# Mutating a nanobody against serine/threonine-protein phosphatase 5

The target was serine/threonine-protein phosphatase 5 from flowering plants (Mesangiospermae).

Target sequence: MGDSSNSNVQKAEELKLRANDAFKANKFSQAVELYDQAIDLNGSNAVYWANRAFAHTKLEEYGSAVQDATKAIEIDPKYSKGYYRRGAAYLAMGKFKEALKDFQQVSGL

Starting nanobody, numbered sequentially rather than by an antibody scheme: DVQLQESGGGLVQAGGSLRLSCAASGSTSGIHAMGWWRQAPGKEREFVARIYSNGRISLADSVKGRFTISIDSAENTLALQMNRLKPEDTAVYYCFATLGQTYWGQGTQVTVSS

Backbone model:
Amino acid sequence: MGDSSNSNVQKAEELKLRANDAFKANKFSQAVELYDQAIDLNGSNAVYWANRAFAHTKLEEYGSAVQDATKAIEIDPKYSKGYYRRGAAYLAMGKFKEALKDFQQVSGL
Amino acid sequence: DVQLQESGGGLVQAGGSLRLSCAASGSTSGIHAMGWWRQAPGKEREFVARIYSNGRISLADSVKGRFTISIDSAENTLALQMNRLKPEDTAVYYCFATLGQTYWGQGTQVTVSS
Repeated sequence: MGDSSNSNVQKAEELKLRANDAFKANKFSQAVELYDQAIDLNGSNAVYWANRAFAHTKLEEYGSAVQDATKAIEIDPKYSKGYYRRGAAYLAMGKFKEALKDFQQVSGL
Repeated sequence: DVQLQESGGGLVQAGGSLRLSCAASGSTSGIHAMGWWRQAPGKEREFVARIYSNGRISLADSVKGRFTISIDSAENTLALQMNRLKPEDTAVYYCFATLGQTYWGQGTQVTVSS
């Protein structure tokens, strides 16, 4: 396994697609487990973190959602879905100022 | 960069126990998660166990109740305690650490004979 990065990247993408299918079937805990595995194999992909944040939001695990969306933003500060996912989690927590700032980032850049 | 060094692999009879260790060195601040994946000959790599920096633990269904993952904070080592080993646990076990980019060890062979 080691540093077979191309194979790991392909496997990570396959796991993300399976996680998306679980998400669409409202199996959010299963989706989180599959996004977990995608991130293990390719932790530098902001999409995986943002998708896991959304799955955490569906599970009402808003702290975890904020952490994951924040990581997506750290990896790619121009990835607008990172801000959208963090804003949505903040909104569900009643943190309206924080949500507004994140939603403004989505529209402003 | 993070360097990971596994130890503790070997040959063991079915029903036995083995303890794997993974020492992390280098730029280890900011590690989000550490854990283990495994790959048996001719099979896809398989998630085994993960521990997050906040202490949350995930285990693959196939190892729940038999494997335990922990961090020895005094030694900065990750451990995987493997009990009631089965021949299907035979694989190369790879330690990993994630800081965004994922770092892997070289792997340690675990062989479980019947």

Nothing was measured in a laboratory: every structure and outcome below was a computational prediction.

1. The first round made N54V in the binder's CDR2, where N54 had no lasting contact with the target. The predicted interaction was undisturbed by the mutation. Valine found no steady partner either, and binder W104 lost its packing against target G2. Position 54 probably lay too far out for this exchange to matter, and the starting design remained the parent sequence.

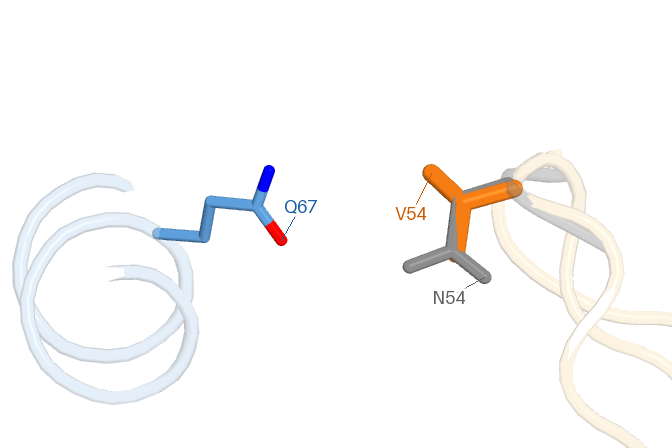
N54V near target Q67, with the old side chain in gray, the new one in orange and the target in blue. Only one of the repeated predictions is pictured each time, with dashes for its possible hydrogen bonds; the text follows the consensus of the predictions, so the two can differ.

2. F96K and T98K placed two lysines in CDR3. Binder F96 had rested against target D40, while T98 had grazed target I39, D40 and G43. The outcome was a severely destabilized complex in the prediction. No reliable binding position emerged, so there were no new contacts to inspect. A nearby aspartate was apparently not enough to make this pair of positive charges welcome.

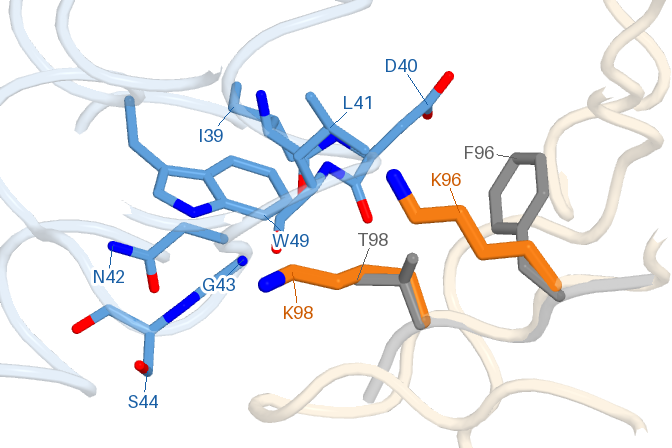
F96K and T98K, overlaid on the parent's pose, with target I39, D40 and G43.

3. H32D in CDR1 was paired with G100L in CDR3. Binder H32 had lain against target W49, and G100 had shared a backbone hydrogen bond with target S44. This binder was predicted to be far looser than the parent sequence and could not be placed with confidence. A charge beside the tryptophan or a bulky replacement for glycine could each have been responsible.

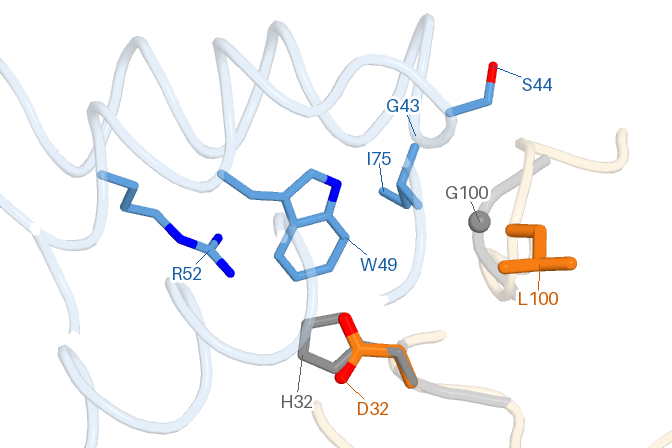
H32D and G100L, overlaid on the parent's pose, with target S44, W49, R52 and I75.

4. H32V and R50K altered the binder histidine on target W49 and the CDR2 arginine that formed salt bridges with target D36 and D40. The variant showed a large loss in predicted affinity. K50 kept both bridges, but V32 had no steady contact. Binder W37 and G100 lost their hydrogen bonds to target D40 and S44, and binder E44 approached the like-charged target E14. Preserving the bridges did not suffice, although the blame could not be assigned to either mutation.

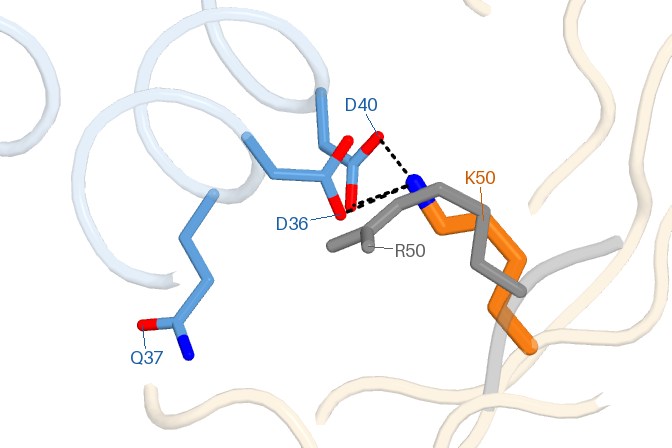
R50K beside target D36, Q37 and D40.

5. H32Q and F96W changed the binder rings that lay on target W49 and D40, respectively. Owing to these mutations, the modelled interaction was badly undermined, leaving no dependable arrangement of the chains. Tryptophan may have been too large for the space beside D40, but its effect could not be separated from that of the glutamine.

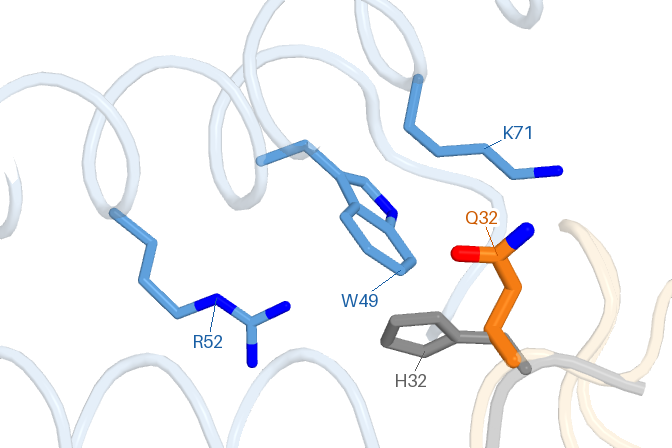
H32Q with target W49, R52 and K71.

6. L99E and G100T changed neighbors in CDR3. Binder L99 had lacked a regular partner, and G100 had bonded through its backbone to target S44. The predicted outcome was a more stable complex. T100 now nestled against target I75, E99 brushed target G43, W49 and K71, and binder R45 gained a hydrogen bond to target S4, though some packing on target M1 and G2 was lost. The I75 contact or an acid near K71 may have helped. Both mutations entered the parent sequence.

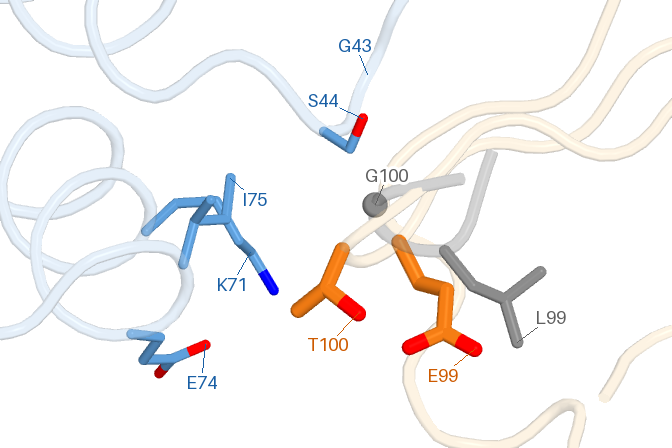
L99E and G100T with target G43, S44, K71 and I75.

7. T102Y replaced a CDR3 threonine that sat against target D40 and hydrogen-bonded to the backbone of target I39, D40 and G43. The resulting binder was expected to be much looser than the parent sequence, and no trustworthy complex was found. Threonine holds its hydroxyl close to the main chain, whereas tyrosine carries it beyond a ring, probably too far out to serve the same backbone groups.

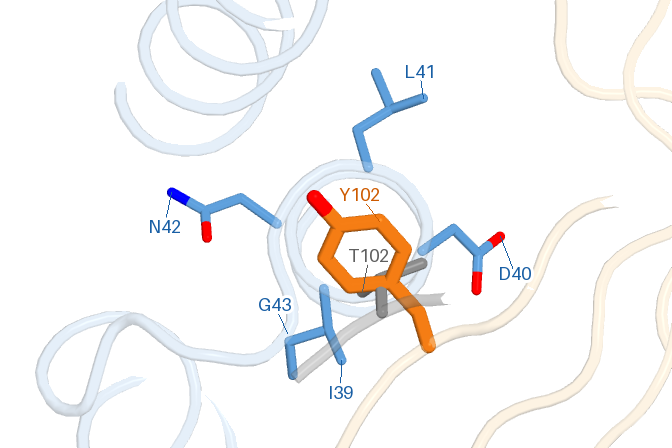
T102Y beside target residues I39 through G43.

8. F96N and Q101D were made together in CDR3. Binder F96 had leaned on target D40, and Q101 had only skimmed target G43 and S44. Against the target, this variant suffered a large loss in computed affinity. The nanobody adopted a different pose, in which neither new residue made a lasting contact. Loss of the ring, or an added acid near the acidic D40 patch, might have dislodged it.

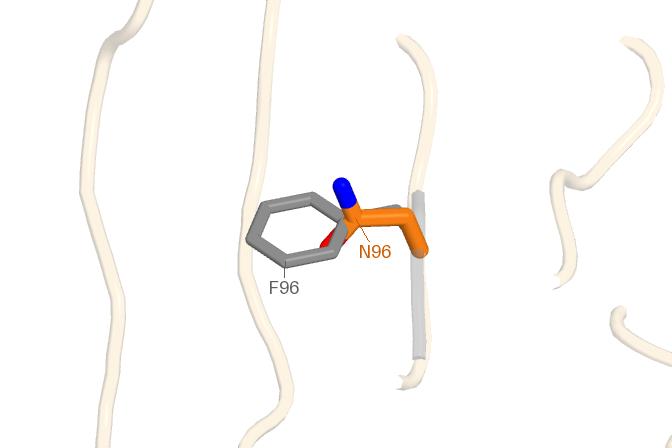
F96N, with the old binder overlaid on the new pose and no target residue close enough to draw.

9. F96Y and T102R altered two binder residues that pressed on target D40, with T102 also bonding to the target backbone. The mutations greatly undermined the predicted interaction, and the binding position became uncertain. A long arginine seemed unlikely to reproduce threonine's close hydrogen bonds, so this round could not show whether tyrosine alone was tolerable at 96.

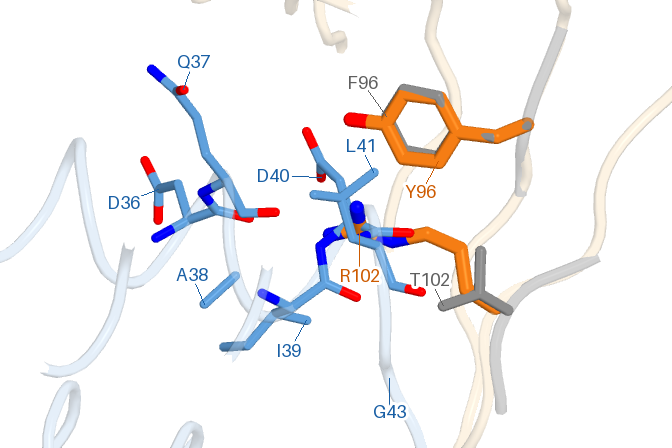
F96Y and T102R, overlaid on the parent's pose, with target I39, D40 and G43.

10. T100I changed only the binder threonine that lay against target I75. The outcome was a strongly destabilized complex in the model. I100 regained the backbone bond to target S44, but hydrogen bonds from binder H32, R45 and T102 to target R52, S4 and G43, respectively, disappeared. Isoleucine is branched like threonine but is larger and has no hydroxyl, and either difference may have shifted the loop. A hydrophobic neighbor did not necessarily call for a more hydrophobic residue.

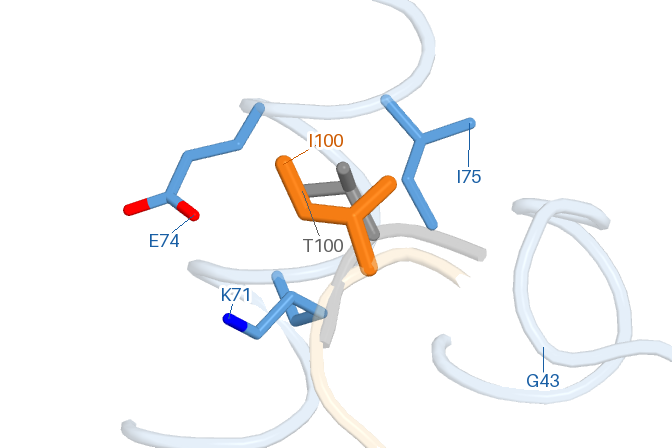
T100I with target G43, K71, E74 and I75.

11. R50Y and S58R were combined in CDR2. Binder R50 had paired with target D36 and D40, and S58 had hydrogen-bonded to target E33. Binding was predicted to be far weaker than for the parent sequence, with no credible docked position. An arginine at 58 apparently could not substitute for the one at 50, even though the net charge was preserved.

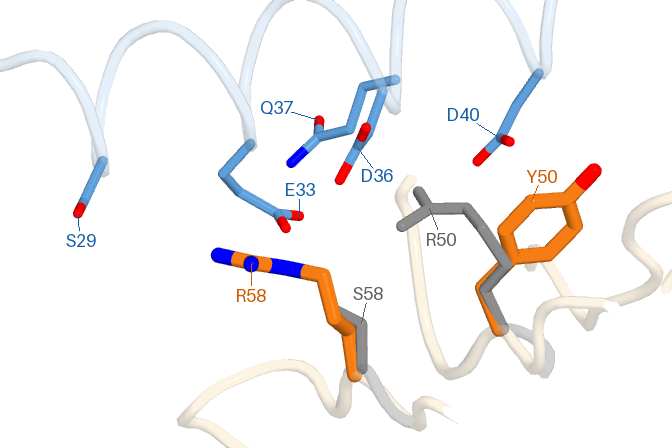
R50Y and S58R, overlaid on the parent's pose, with target E33, D36 and D40.

12. R50H and Q101L replaced the binder arginine bridging target D36 and D40 and the glutamine at the edge of target G43 and S44. The variant's predicted affinity fell steeply, and its placement was unresolved. Histidine is shorter than arginine and mostly uncharged at neutral pH, so lost salt bridges were a plausible cause, although the leucine may have contributed.

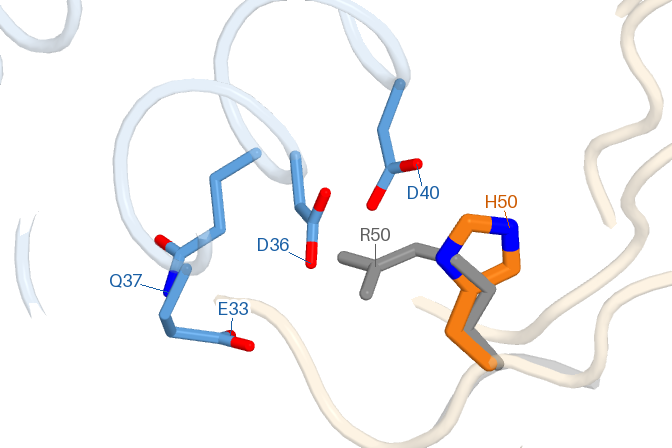
R50H, overlaid on the parent's pose, with target E33, D36, Q37 and D40.

13. E99V and T100L made two CDR3 positions hydrophobic. Binder E99 had lightly touched target G43, W49 and K71, and T100 had rested on target I75. With these mutations, the computed interaction was severely undermined. V99 made a backbone hydrogen bond to target K71, but L100 had only glancing contacts, including with I75. Binder R45 lost its bond to target S4, while binder W37 regained target M1. As in round 10, a larger nonpolar residue seemed to fit poorly at 100, though removing the acid may also have mattered.

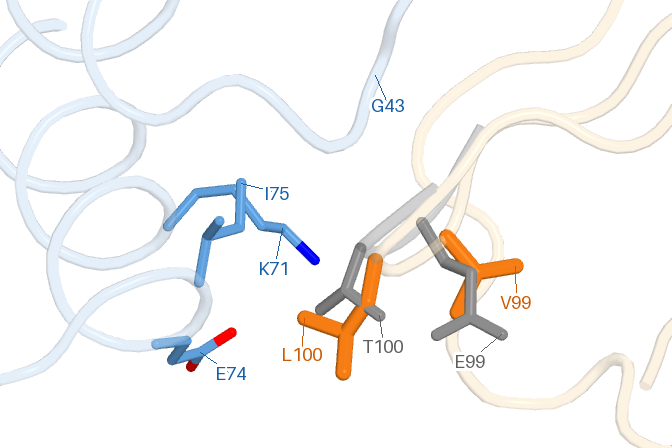
E99V and T100L with target G43, K71, E74 and I75.

14. S58N and T98R changed the binder serine bonded to target E33 and the threonine that grazed target I39 and D40. The predicted outcome was a less stable complex. N58 made only faint contacts, whereas R98 formed salt bridges with target D36 and D40 and lay against target I39. However, R98 also approached the positive target R52, and binder H32 lost both target W49 and R52. Binder T102 lost its bond to target G43, while T100 gained one to target K71. Repulsion and displaced contacts probably outweighed the new bridges.

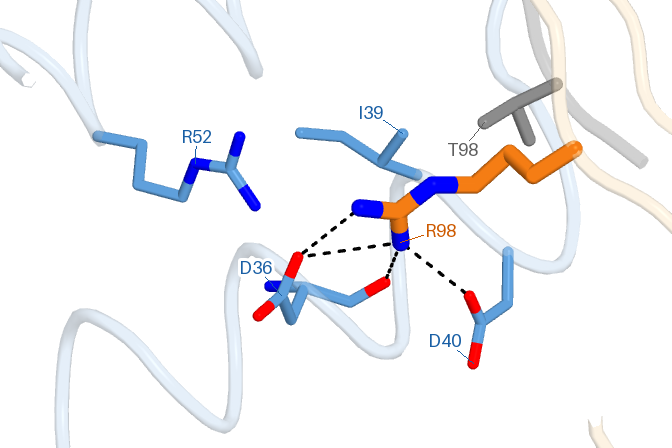
T98R among target D36, I39, D40 and R52.

15. F96K was now made alone, replacing the binder ring on target D40. The binder was predicted to hold far more loosely than the parent sequence and had no well-defined position. This mutation was therefore damaging without T98K, its partner in round 2. The phenyl ring probably supplied a shape that flexible, charged lysine could not, even next to an acid.

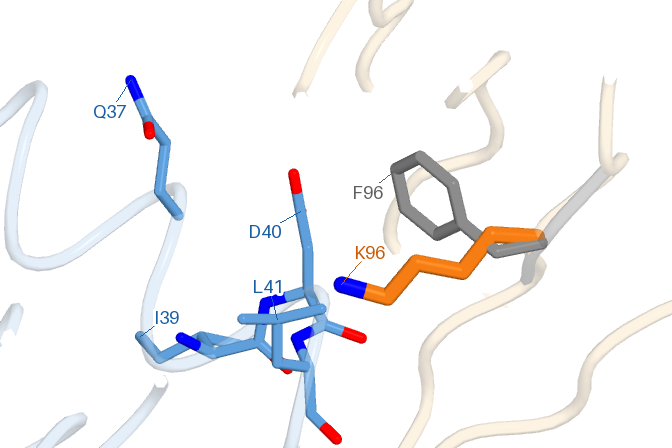
F96K, overlaid on the parent's pose, with target Q37, I39, D40 and L41.

16. Y52H and N54D were made in CDR2, where binder Y52 had hydrogen-bonded to target D36 and N54 had no stable partner. The variant showed a gain in predicted affinity. H52 only brushed target D36 and R52, and D54 remained unengaged. Binder R50 added packing against target D40, while binder R45 lost contacts with target M1 and S4. These contacts did not clearly explain the gain, and neither mutation could be credited alone. Both joined the parent sequence.

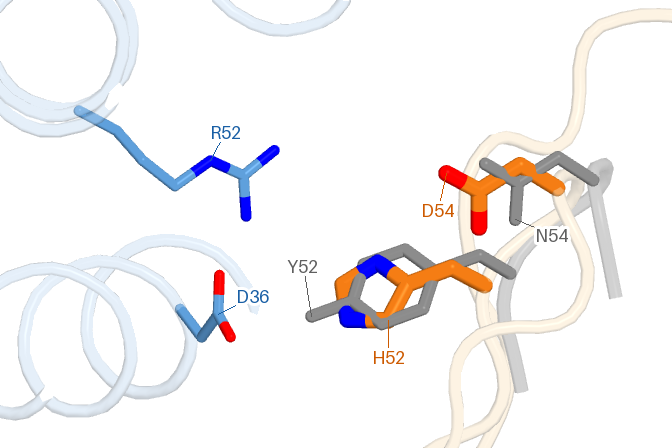
Y52H and N54D with target D36 and R52.

17. H32N replaced the CDR1 histidine that lay on target W49 and hydrogen-bonded to target R52. The mutation reinforced the predicted interaction. N32 kept both contacts, the backbone of binder G30 gained a hydrogen bond to target K71, and binder T98 shifted its packing from target W49 to I39. The compact, neutral amide may have let the loops settle more favorably while preserving the polar contact. H32N was carried into the parent sequence.

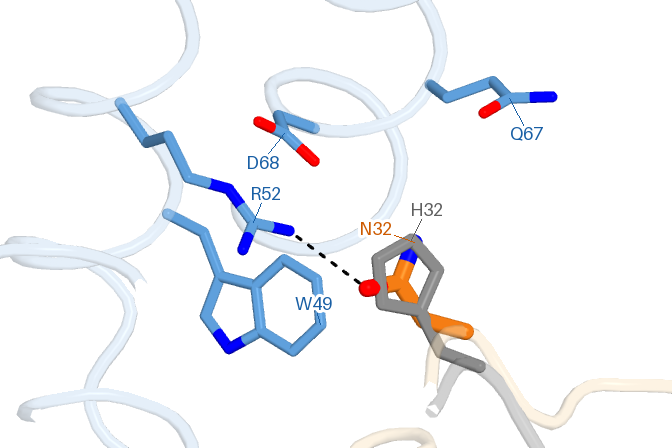
H32N with target W49, R52, Q67 and D68.

18. R50Y was made alone, removing the binder arginine that both lay against and formed salt bridges with target D36 and D40. The outcome was a sharply destabilized complex in the prediction, with no convincing binding geometry. In agreement with rounds 11 and 12, a neutral ring seemed unable to replace a long, positive side chain facing two carboxylates.

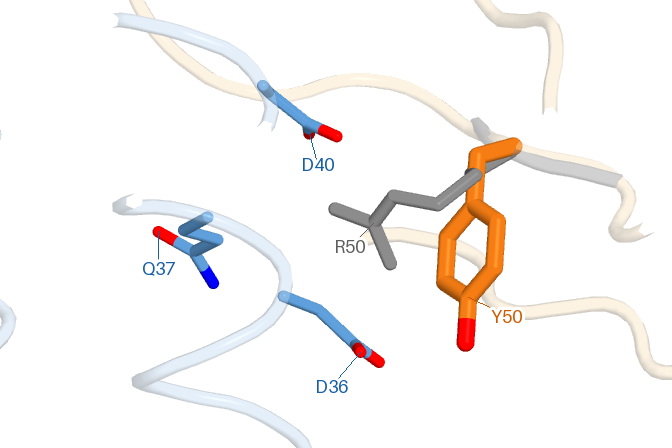
R50Y, overlaid on the parent's pose, with target D36, Q37 and D40.

19. F96W and T102Y enlarged two binder residues that sat against target D40, including the threonine bonded to the target backbone. This binder was expected to be far looser than the parent sequence and could not be positioned reliably. T102Y alone had been similarly damaging in round 7, so the result said little about tryptophan, although crowding near D40 was plausible for both.

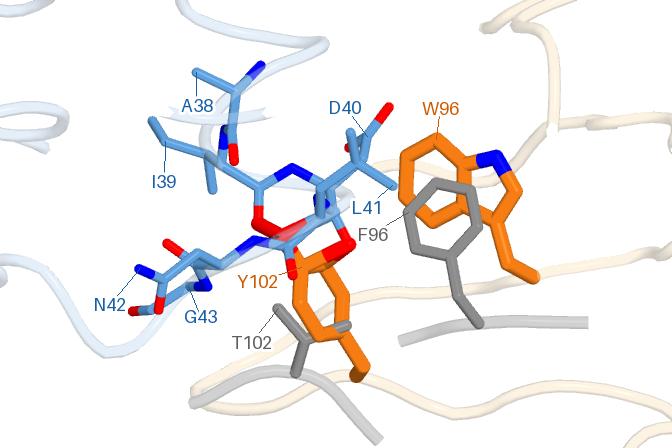
F96W and T102Y beside target residues A38 through G43.

The best design was the parent sequence established in round 17, carrying H32N, Y52H, N54D, L99E and G100T. It was predicted to bind far better than the starting nanobody, and its interface was modelled with confidence.

Final sequence: DVQLQESGGGLVQAGGSLRLSCAASGSTSGINAMGWWRQAPGKEREFVARIHSDGRISLADSVKGRFTISIDSAENTLALQMNRLKPEDTAVYYCFATETQTYWGQGTQVTVSS

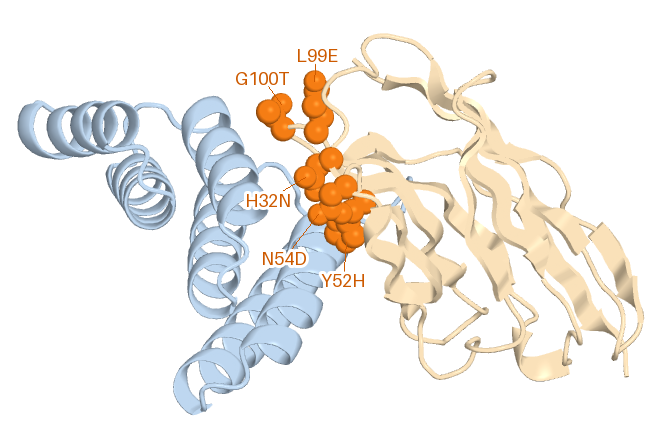
The final complex, with the target in pale blue, the binder in pale orange and the side chains that differ from the start as orange spheres.

The predictions favored a binder that closely surrounded target D40 and its helical neighbor D36. This meant arginine at binder position 50 to pair with both acids, phenylalanine at 96 to rest against D40, and threonine at 102 to bond to the adjacent target backbone. A single mutation at any of these three positions was enough to cause a large predicted loss. The framework also took part: binder W37, F47, Y94 and W104 together covered target M1, G2, Q37, D40 and L41, while binder E44 and R45 engaged target K11 and N8. These framework residues were never mutated, so their tolerance remained unknown.

Around that center, the predictions favored small polar side chains: asparagine at binder 32 against target W49 and R52, and threonine at binder 100 against target I75. Glutamate at 99 was favored in company with that threonine, and histidine at 52 with aspartate at 54 was tested only as a pair. The predictions disfavored neutral rings at 50, lysine at 96, bulky residues at 102 and larger hydrophobic ones at 100. Variants that added positive charge at 96, 98 or 102 all fared worse, suggesting that fit around the target's acidic patch mattered more than extra charge.